# Side-chain recognition between a minibinder and a dimeric dUTPase

The target was a dimeric dUTPase from Bacillota, a member of the all-alpha-NTP-PPase (MazG) superfamily.

Target sequence: MDLDKLYAMQKELDRHIIQEKGLEGQDLLTNSVLALQVEIGELANELPEFFKHWSNKKNNYDNALKEYVDCLHFFLSIANQLGLEDGDLFTHDDDLIGTTARIFTELLHHVGKIELSETRNLKVSNYKAAFFIFANLGVDRLGLDWQEICKAYVKKNIINHQRQIEGY

Starting minibinder, 73 residues: SFFARLAEVLQLMSNEELEILLDMFFEEGELNPVDFLQDLGDGPDFMPDGEDDGEIDEDDAAEFRRIFRRSMR

Structure prediction before any mutation:
């Protein structure tokens, strides 16, 4: 698993975006946390079987992979904004407890606390809790393949760089 | 064309980013370059709607590797 490589790529992309948008010195944490919450919602929406008891829609794991990678981009961007090192992104494989819907609820709770906590230590603690849930949600609960996650991340990173050429 | 667009994007990347991608595609082999190029070309986000670059093969993978070398400083 080359999470340290993906983190290094995200740090460079973030630097490019900040320079292109003239955002140097701005505190972007609130914006990034909200964006991550939106993408977690988009991920959940691709998995209606886990929580939409009123619907006959089926889980779409191909689209879920795309939304999961969007979440990963924001997780790595938030890690950079918190000044985390590669070792701070370390996680263990573990069986998550509860329904998938509850796991999403716990994930969203901890993500919200990244912004809402008053101290850096609490922000980091909630980040680590959220990232632990997120990593195990993807691979162990949803069965997403790490090699496909890496491929999709690299593809999205290239597209994000392309957007700079096109004036996004 | 597909490879011209890819070359433009790679020229925006730092040498550190390019070295990471070279390692992932060609040194450590974690990503399959033919599979990746096919997936990138099939998606609408990188190529405009309606463009079709055809099937990706090992000659295309070799061109991909050459683009990295041209982009690095």
């Amino acid at each position: 698993m080359d999470l340290d490589k993906l983190y290094a790529m995200q740090k460079e992309l973030d630097r490019h975006i900040i320079q292109e948008k003239g955002l140097e010195g701005q505190d972007l944490l609130t914006n990034s946390v909200l964006a991550l919450q939106v993408e977690i919602g988009e991920l959940a929406n691709e998995l209606p079987e886990f929580f939409k008891h009123w619907s006959n829609k089926k889980n779409n794991y191909d689209n879920a992979l795309k939304e999961y990678v969007d979440c990963l981009h924001f997780f790595l961007s938030i890690a950079n904004q918190l000044g985390l090192e590669d070792g701070d992104l370390f996680t263990h494989d573990d069986d998550l407890i509860g329904t998938t819907a509850r796991i999403f609820t716990e994930l969203l709770h901890h993500v919200g606390k990244i912004e809402l906590s008053e101290t850096r230590n609490l922000k980091v603690s909630n980040y680590k809790a959220a990232f632990f849930i997120f990593a195990n949600l993807g691979v162990d609960r949803l069965g997403l393949d790490w090699q496909e996650i890496c491929k999709a991340y690299v593809k999205k990173n290239i597209i994000n760089h392309q957007r700079q050429i096109e004036g996004y | 064309s597909f490879f011209a667009r890819l070359a433009e994007v790679l020229q925006l990347m730092s040498n550190e980013e390019l070295e990471i991608l070279l390692d992932m595609f060609f040194e450590e082999g974690e990503l399959n370059p033919v599979d990746f190029l096919q997936d990138l070309g099939d998606g609408p986000d990188f190529m405009p709607d309606g463009e079709d670059d055809g099937e990706i093969d090992e000659d295309d993978a070799a061109e991909f590797r050459r683009i990295f070398r041209r982009s690095m400083r």

The site was helical and drew on two stretches of the target, K5 to H16 and Q147 to E166. Target M9, V154, I158, I159 and I165 offered nonpolar surface among the charges of target K5, E12, K151, K155, R163 and E166. The binder met this surface with its first three helices and neighbouring loops.

All structures and effects on binding were computed by a predictive model, and none was measured. Each design was made from, and compared with, the best design so far, called the incumbent. Target residues are labelled as such; all others belong to the binder.

## Design 1: G43D

G43D was predicted to strengthen binding greatly relative to the starting design. The loop glycine had made no lasting contact, whereas the aspartate lay against target K155 and formed a salt bridge with it. D39, already paired with that lysine, now packed against it too. A second carboxylate beside the positive charge probably secured this part of the binder. The edit was carried forward.

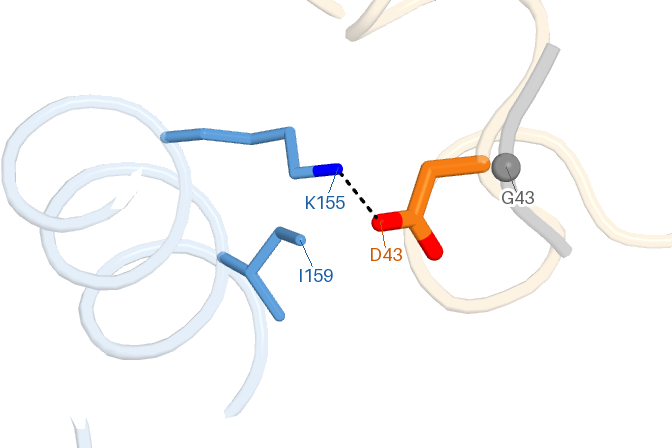
G43D beside target K155 and I159, with the old residue in gray, the new one in orange and target residues in blue. Throughout, dashed lines are the polar contacts of just the one model drawn; the discussion ignores those that don't recur across predictions.

## Design 2: L12F and E30G

With L12F and E30G, predicted binding was reduced. In helix 1, phenylalanine met the same partners as leucine, target H16 and I165. Glycine at loop position 30 gave up a salt bridge to target K5 and only grazed target Q147. D23 also lost its bridge to target K5, and S14 its hydrogen bond to target E12. These polar losses may have outweighed new packing by L6 and F25, although the edits were not separated. Neither was kept.

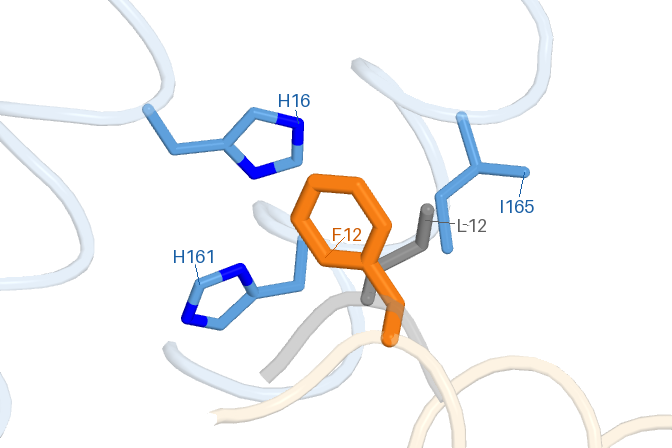
L12F with target H16, H161 and I165.

## Design 3: L12V and G41M

The design carrying L12V and G41M outperformed the incumbent in silico. Valine, though smaller than leucine, preserved the packing against target H16 and I165. Position 41, in helix 3, had no persistent partner as either glycine or methionine. Elsewhere, E17 gained contact with target M9, while D45 lost a salt bridge to target R163. The contacts did not clearly explain the gain or show which edit produced it. Both edits passed into the new incumbent.

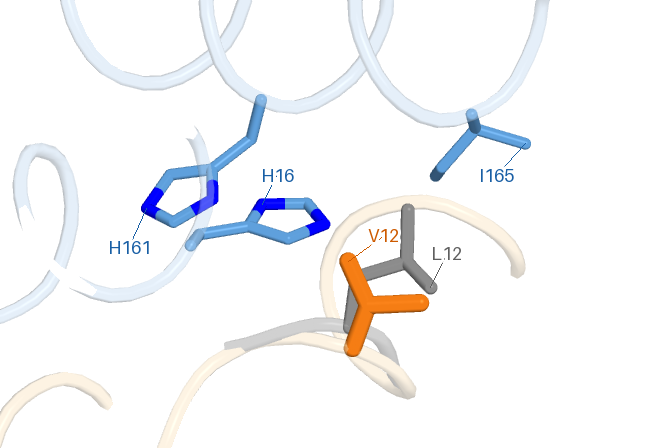
L12V with target H16, H161 and I165.

## Design 4: E16N and E17T

E16N and E17T left predicted binding essentially unchanged. Asparagine at position 16, in helix 2, removed a negative charge from the neighbourhood of target E12. E17 had packed against target M9, E12 and H161 and hydrogen-bonded to target N157 and H161, but the shorter threonine only brushed target M9 and E12. Relief of repulsion may have offset the lost contacts, or those hydrogen bonds may have been worth little. The incumbent stayed.

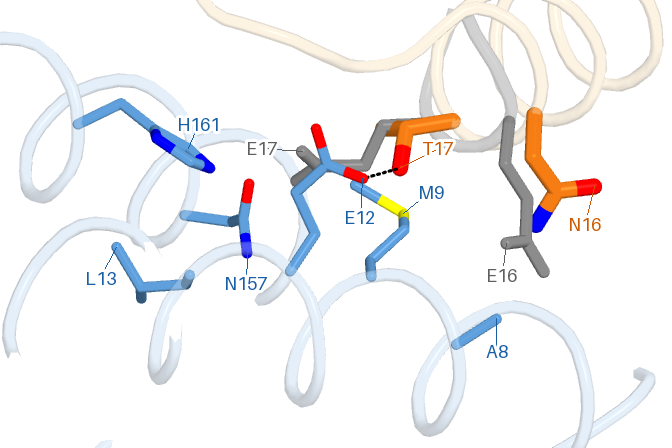
E16N and E17T near target A8, M9, E12, N157 and H161.

## Design 5: R5V and D39R

Together, R5V and D39R were predicted to destabilize the complex. R5, in helix 1, had rested on target Q162 and formed a salt bridge with target E166; valine kept only a faint contact with the glutamine. In helix 3, reversing the charge at position 39 exchanged the bridge to target K155 for one to target E148 and brought arginine near the positive target K151. One new ion pair apparently did not repay the loss of two, though either edit could have been responsible. Both were discarded.

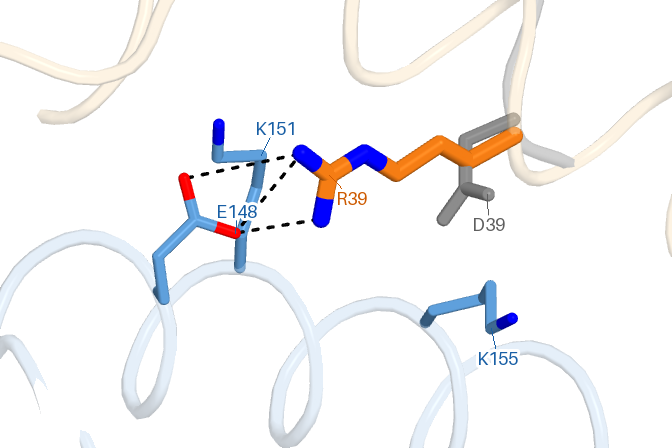
D39R among target E148, K151 and K155.

## Design 6: L31V and F36P

L31V and F36P were expected to hurt binding severely. The loop residue L31 had packed against target C150, K151 and V154, and F36, in helix 3, against target V154, K155 and I158. The variant could not be placed reliably on the target, so its contacts were unknown. Proline lacks the backbone amide hydrogen used in helical bonding and may have distorted helix 3, while valine shortened a second nonpolar side chain. The incumbent was retained.

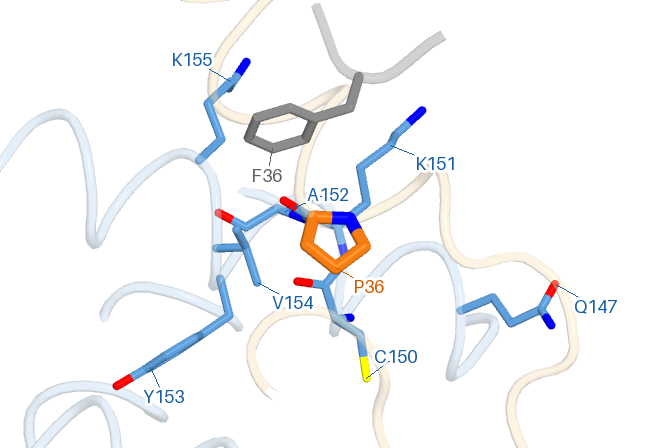
F36P, with the variant laid onto the incumbent's pose, near target C150, K151, V154 and K155.

## Design 7: L21F and D23H

The combination of L21F and D23H underperformed in silico and was dropped. Both positions lay in helix 2. Phenylalanine kept leucine's contacts with target M9 and V154 and also reached target I158. Histidine lost the aspartate's salt bridge to target K5, although E28 took up a bridge to that lysine. Meanwhile V12, S14 and E17 lost packing against target H16, E12 and M9, respectively. The larger ring may have displaced neighbouring contacts, but its effect could not be distinguished from that of the lost charge.

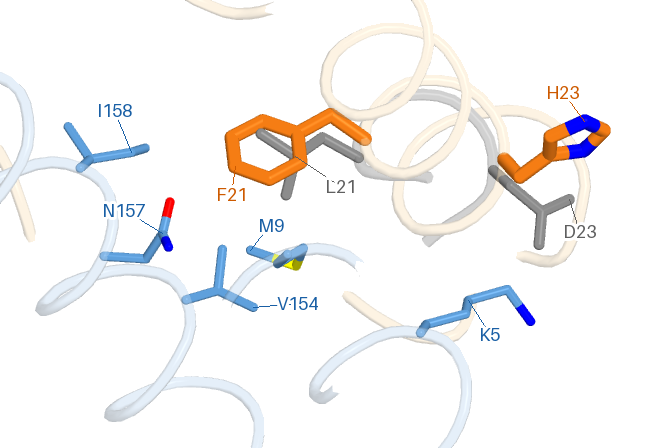
L21F and D23H with target K5, M9, V154, N157 and I158.

## Design 8: N32D

Predicted binding was about the same after N32D. This loop position made no sustained contact with the target as either amide or acid, so the added negative charge presumably had no partner to act on. The edit was not adopted.

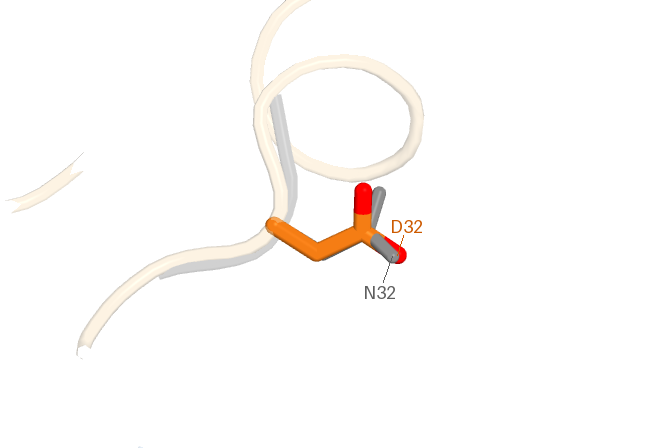
N32D, with no target residue close enough to be drawn.

## Design 9: M13L and D45I

M13L and D45I, both in loops, were predicted to weaken binding sharply. Leucine sat against target H161 just as methionine had. Isoleucine retained the aspartate's contact with target I159 and added target Q162, R163 and E166, while E17 lost its packing against target H161. The isoleucine's new neighbours were all polar or charged, and covering them with hydrocarbon may have cost hydration without supplying hydrogen bonds. A contribution from M13L could not be excluded, and neither edit was kept.

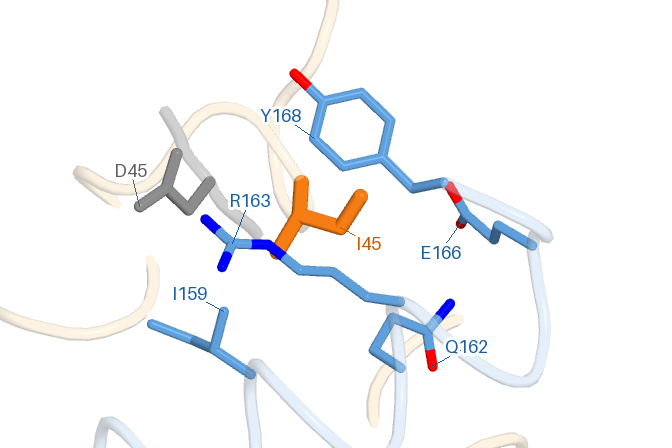
D45I, with the old binder laid onto the new pose, beside target I159, Q162, R163 and E166.

## Design 10: L40R

On its own, L40R greatly reduced predicted binding. The helix 3 leucine had lain against target K155. Arginine still did so, and touched target I159 as well, but it set a positive charge beside the lysine that D39 and D43 engaged. R5, S14 and E17 also lost packing contacts. The likely cause was repulsion: a lysine's hydrocarbon stem accepts a nonpolar neighbour, whereas its tip disfavors another cation. Leucine was retained.

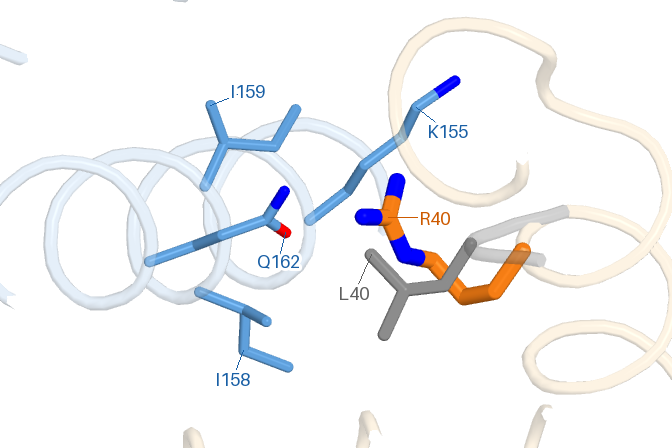
L40R with target K155, I158, I159 and Q162.

## Design 11: E17V and F68I

E17V and F68I were predicted to stabilize the complex. Valine kept the packing against target M9 and E12 while giving up the glutamate's hydrogen bonds to target N157 and H161. L6 gained contact with target I158, V9 met target H161, and S14 formed a backbone hydrogen bond to target E12. A compact, uncharged side chain plausibly suited a spot between methionine and glutamate. Position 68, in helix 4, had no regular target contact before or after, but an indirect effect through the fold remained possible. Both edits were carried forward.

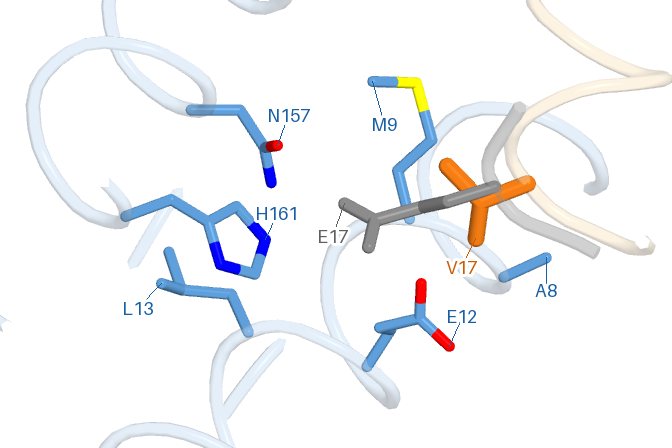
E17V near target M9, E12, N157 and H161.

## Design 12: R5H and E8T

With R5H and E8T, the design performed on a par with the incumbent in silico. Histidine only skimmed target Q162 and E166, losing the arginine's salt bridge, while threonine took over the glutamate's packing against target I165. F46 gained a backbone hydrogen bond to target Q162. The ion pair from helix 1 thus appeared dispensable, at least in this combination. The incumbent stood.

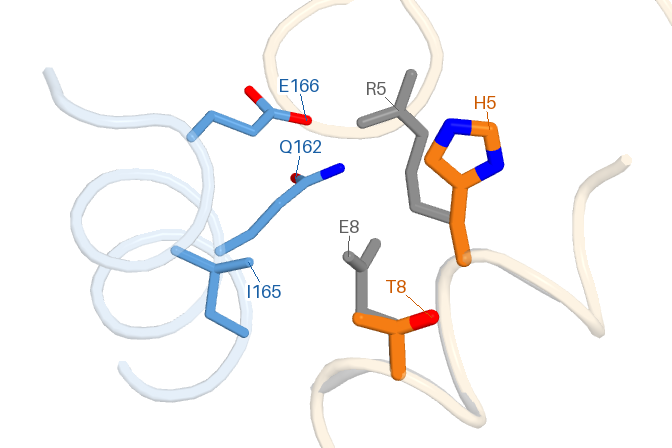
R5H and E8T with target Q162, I165 and E166.

## Design 13: E28A and F36L

E28A and F36L were expected neither to help nor to hurt appreciably. The loop glutamate had made only a glancing contact with target K5, which alanine lost. Leucine at position 36 still covered target V154 and K155, and met target K151 in place of target I158. D35 gained a salt bridge to target K151, while E30 and D39 lost theirs to target K5 and K155. A nonpolar, helix-compatible residue seemed able to stand in for the aromatic ring. Neither edit was taken up.

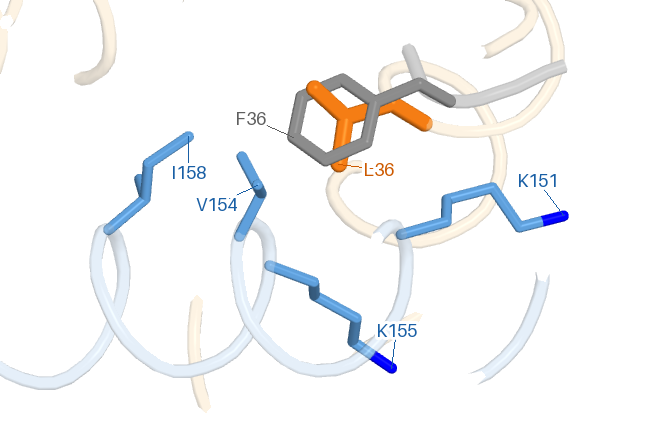
F36L against target K151, V154, K155 and I158.

## Design 14: L40R and D45T

Predicted binding fell steeply with L40R and D45T. In this incumbent, L40 packed against target K155, I158 and I159; arginine kept only the like-charged lysine. Threonine at position 45 lost a salt bridge to target R163 and scarcely reached target I159 and Q162. The bridge from D43 to target K155 also disappeared, as did the contact of F46 with target I158. Because L40R alone had been strongly unfavorable in design 10, it probably accounted for much of the loss. Both edits were rejected.

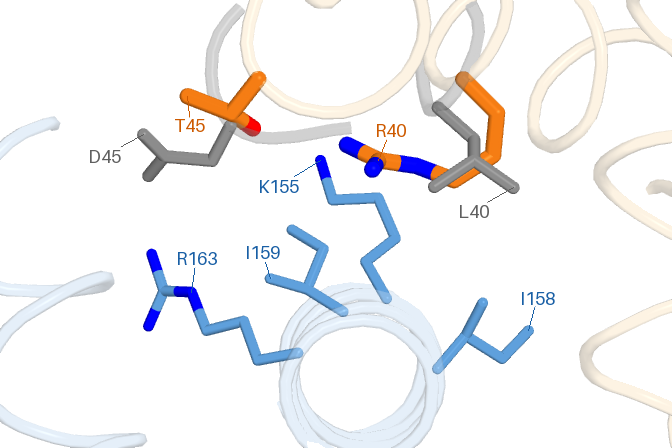
L40R and D45T with target K155, I158, I159 and R163.

## Design 15: V17M and F25S

The helix 2 edits V17M and F25S underperformed by a wide margin in silico. Methionine preserved valine's contacts with target M9 and E12 and extended to target A8. Serine abandoned the phenylalanine's packing against target V154, and L6, L21 and L31 lost contact with target I158, M9 and C150, respectively. Replacing a large ring with a small polar group may have loosened the nonpolar interface, although extra bulk at position 17 could also have mattered. The incumbent was unchanged.

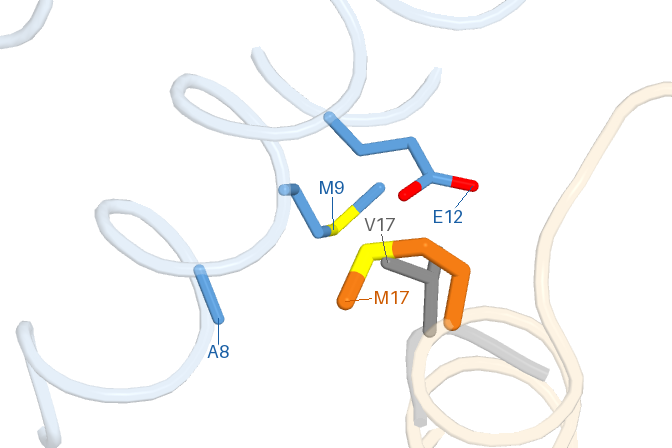
V17M beside target A8, M9 and E12.

## Design 16: E8W and V17R

E8W and V17R were predicted to destabilize the complex substantially. Tryptophan kept the helix 1 contact with target I165 and added target E166. Arginine lay against target M9 and E12, as valine had, without forming a salt bridge to the glutamate. R5 and V9 lost packing against target Q162 and H161, and D23 lost its bridge to target K5, though D39 gained one to target K151. One or both bulky side chains may have disturbed the seating of the first two helices. Neither edit was kept.

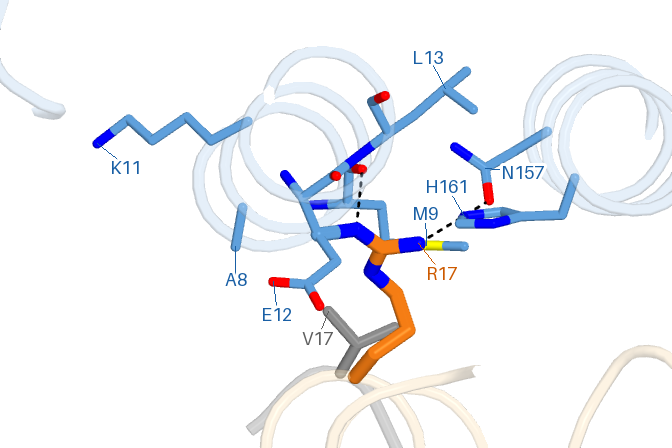
V17R near target M9, K11, E12, N157 and H161.

## The best design: L12V, E17V, G41M, G43D and F68I

Design 11 ranked highest overall, with predicted binding greatly improved over the start and a confidently modelled interface.

Its sequence: SFFARLAEVLQVMSNEVLEILLDMFFEEGELNPVDFLQDLMDDPDFMPDGEDDGEIDEDDAAEFRRIIRRSMR

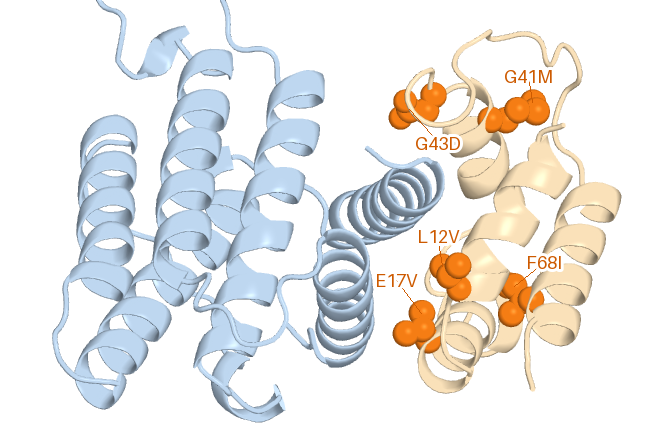
The whole complex, with the target in pale blue, the binder in pale orange and side chains that differ from the start as orange spheres.

## What this target wants from a binder

The predictions favored acidic and nonpolar side chains working together around target K155. D39 and D43 paired with its charge, while L40 packed against it and against target I158 and I159. Single edits gave the firmest evidence here: aspartate at position 43 was expected to help greatly, and arginine at position 40 to hurt greatly. Acids at positions 23 and 30, facing target K5, and at position 45, facing target R163, also appeared preferable, though that evidence came from paired edits.

The modelled nonpolar interface rested on L6, V9, F36, L40 and F46 around target I158, on M24, F25 and L31 around target C150 to V154, and on I20 and L21 at target M9. Compact valines at positions 12 and 17 featured in improved designs, and leucine was tolerated at position 36.

The predictions argued against positive charge near target K155. Less certainly, because each came with another edit, they disfavored proline at position 36, serine at position 25, isoleucine at position 45 and bulky replacements at positions 12, 17 and 21. Several disfavored designs placed a side chain against more target residues than before, which suggested that matching local charge and shape mattered more than reach.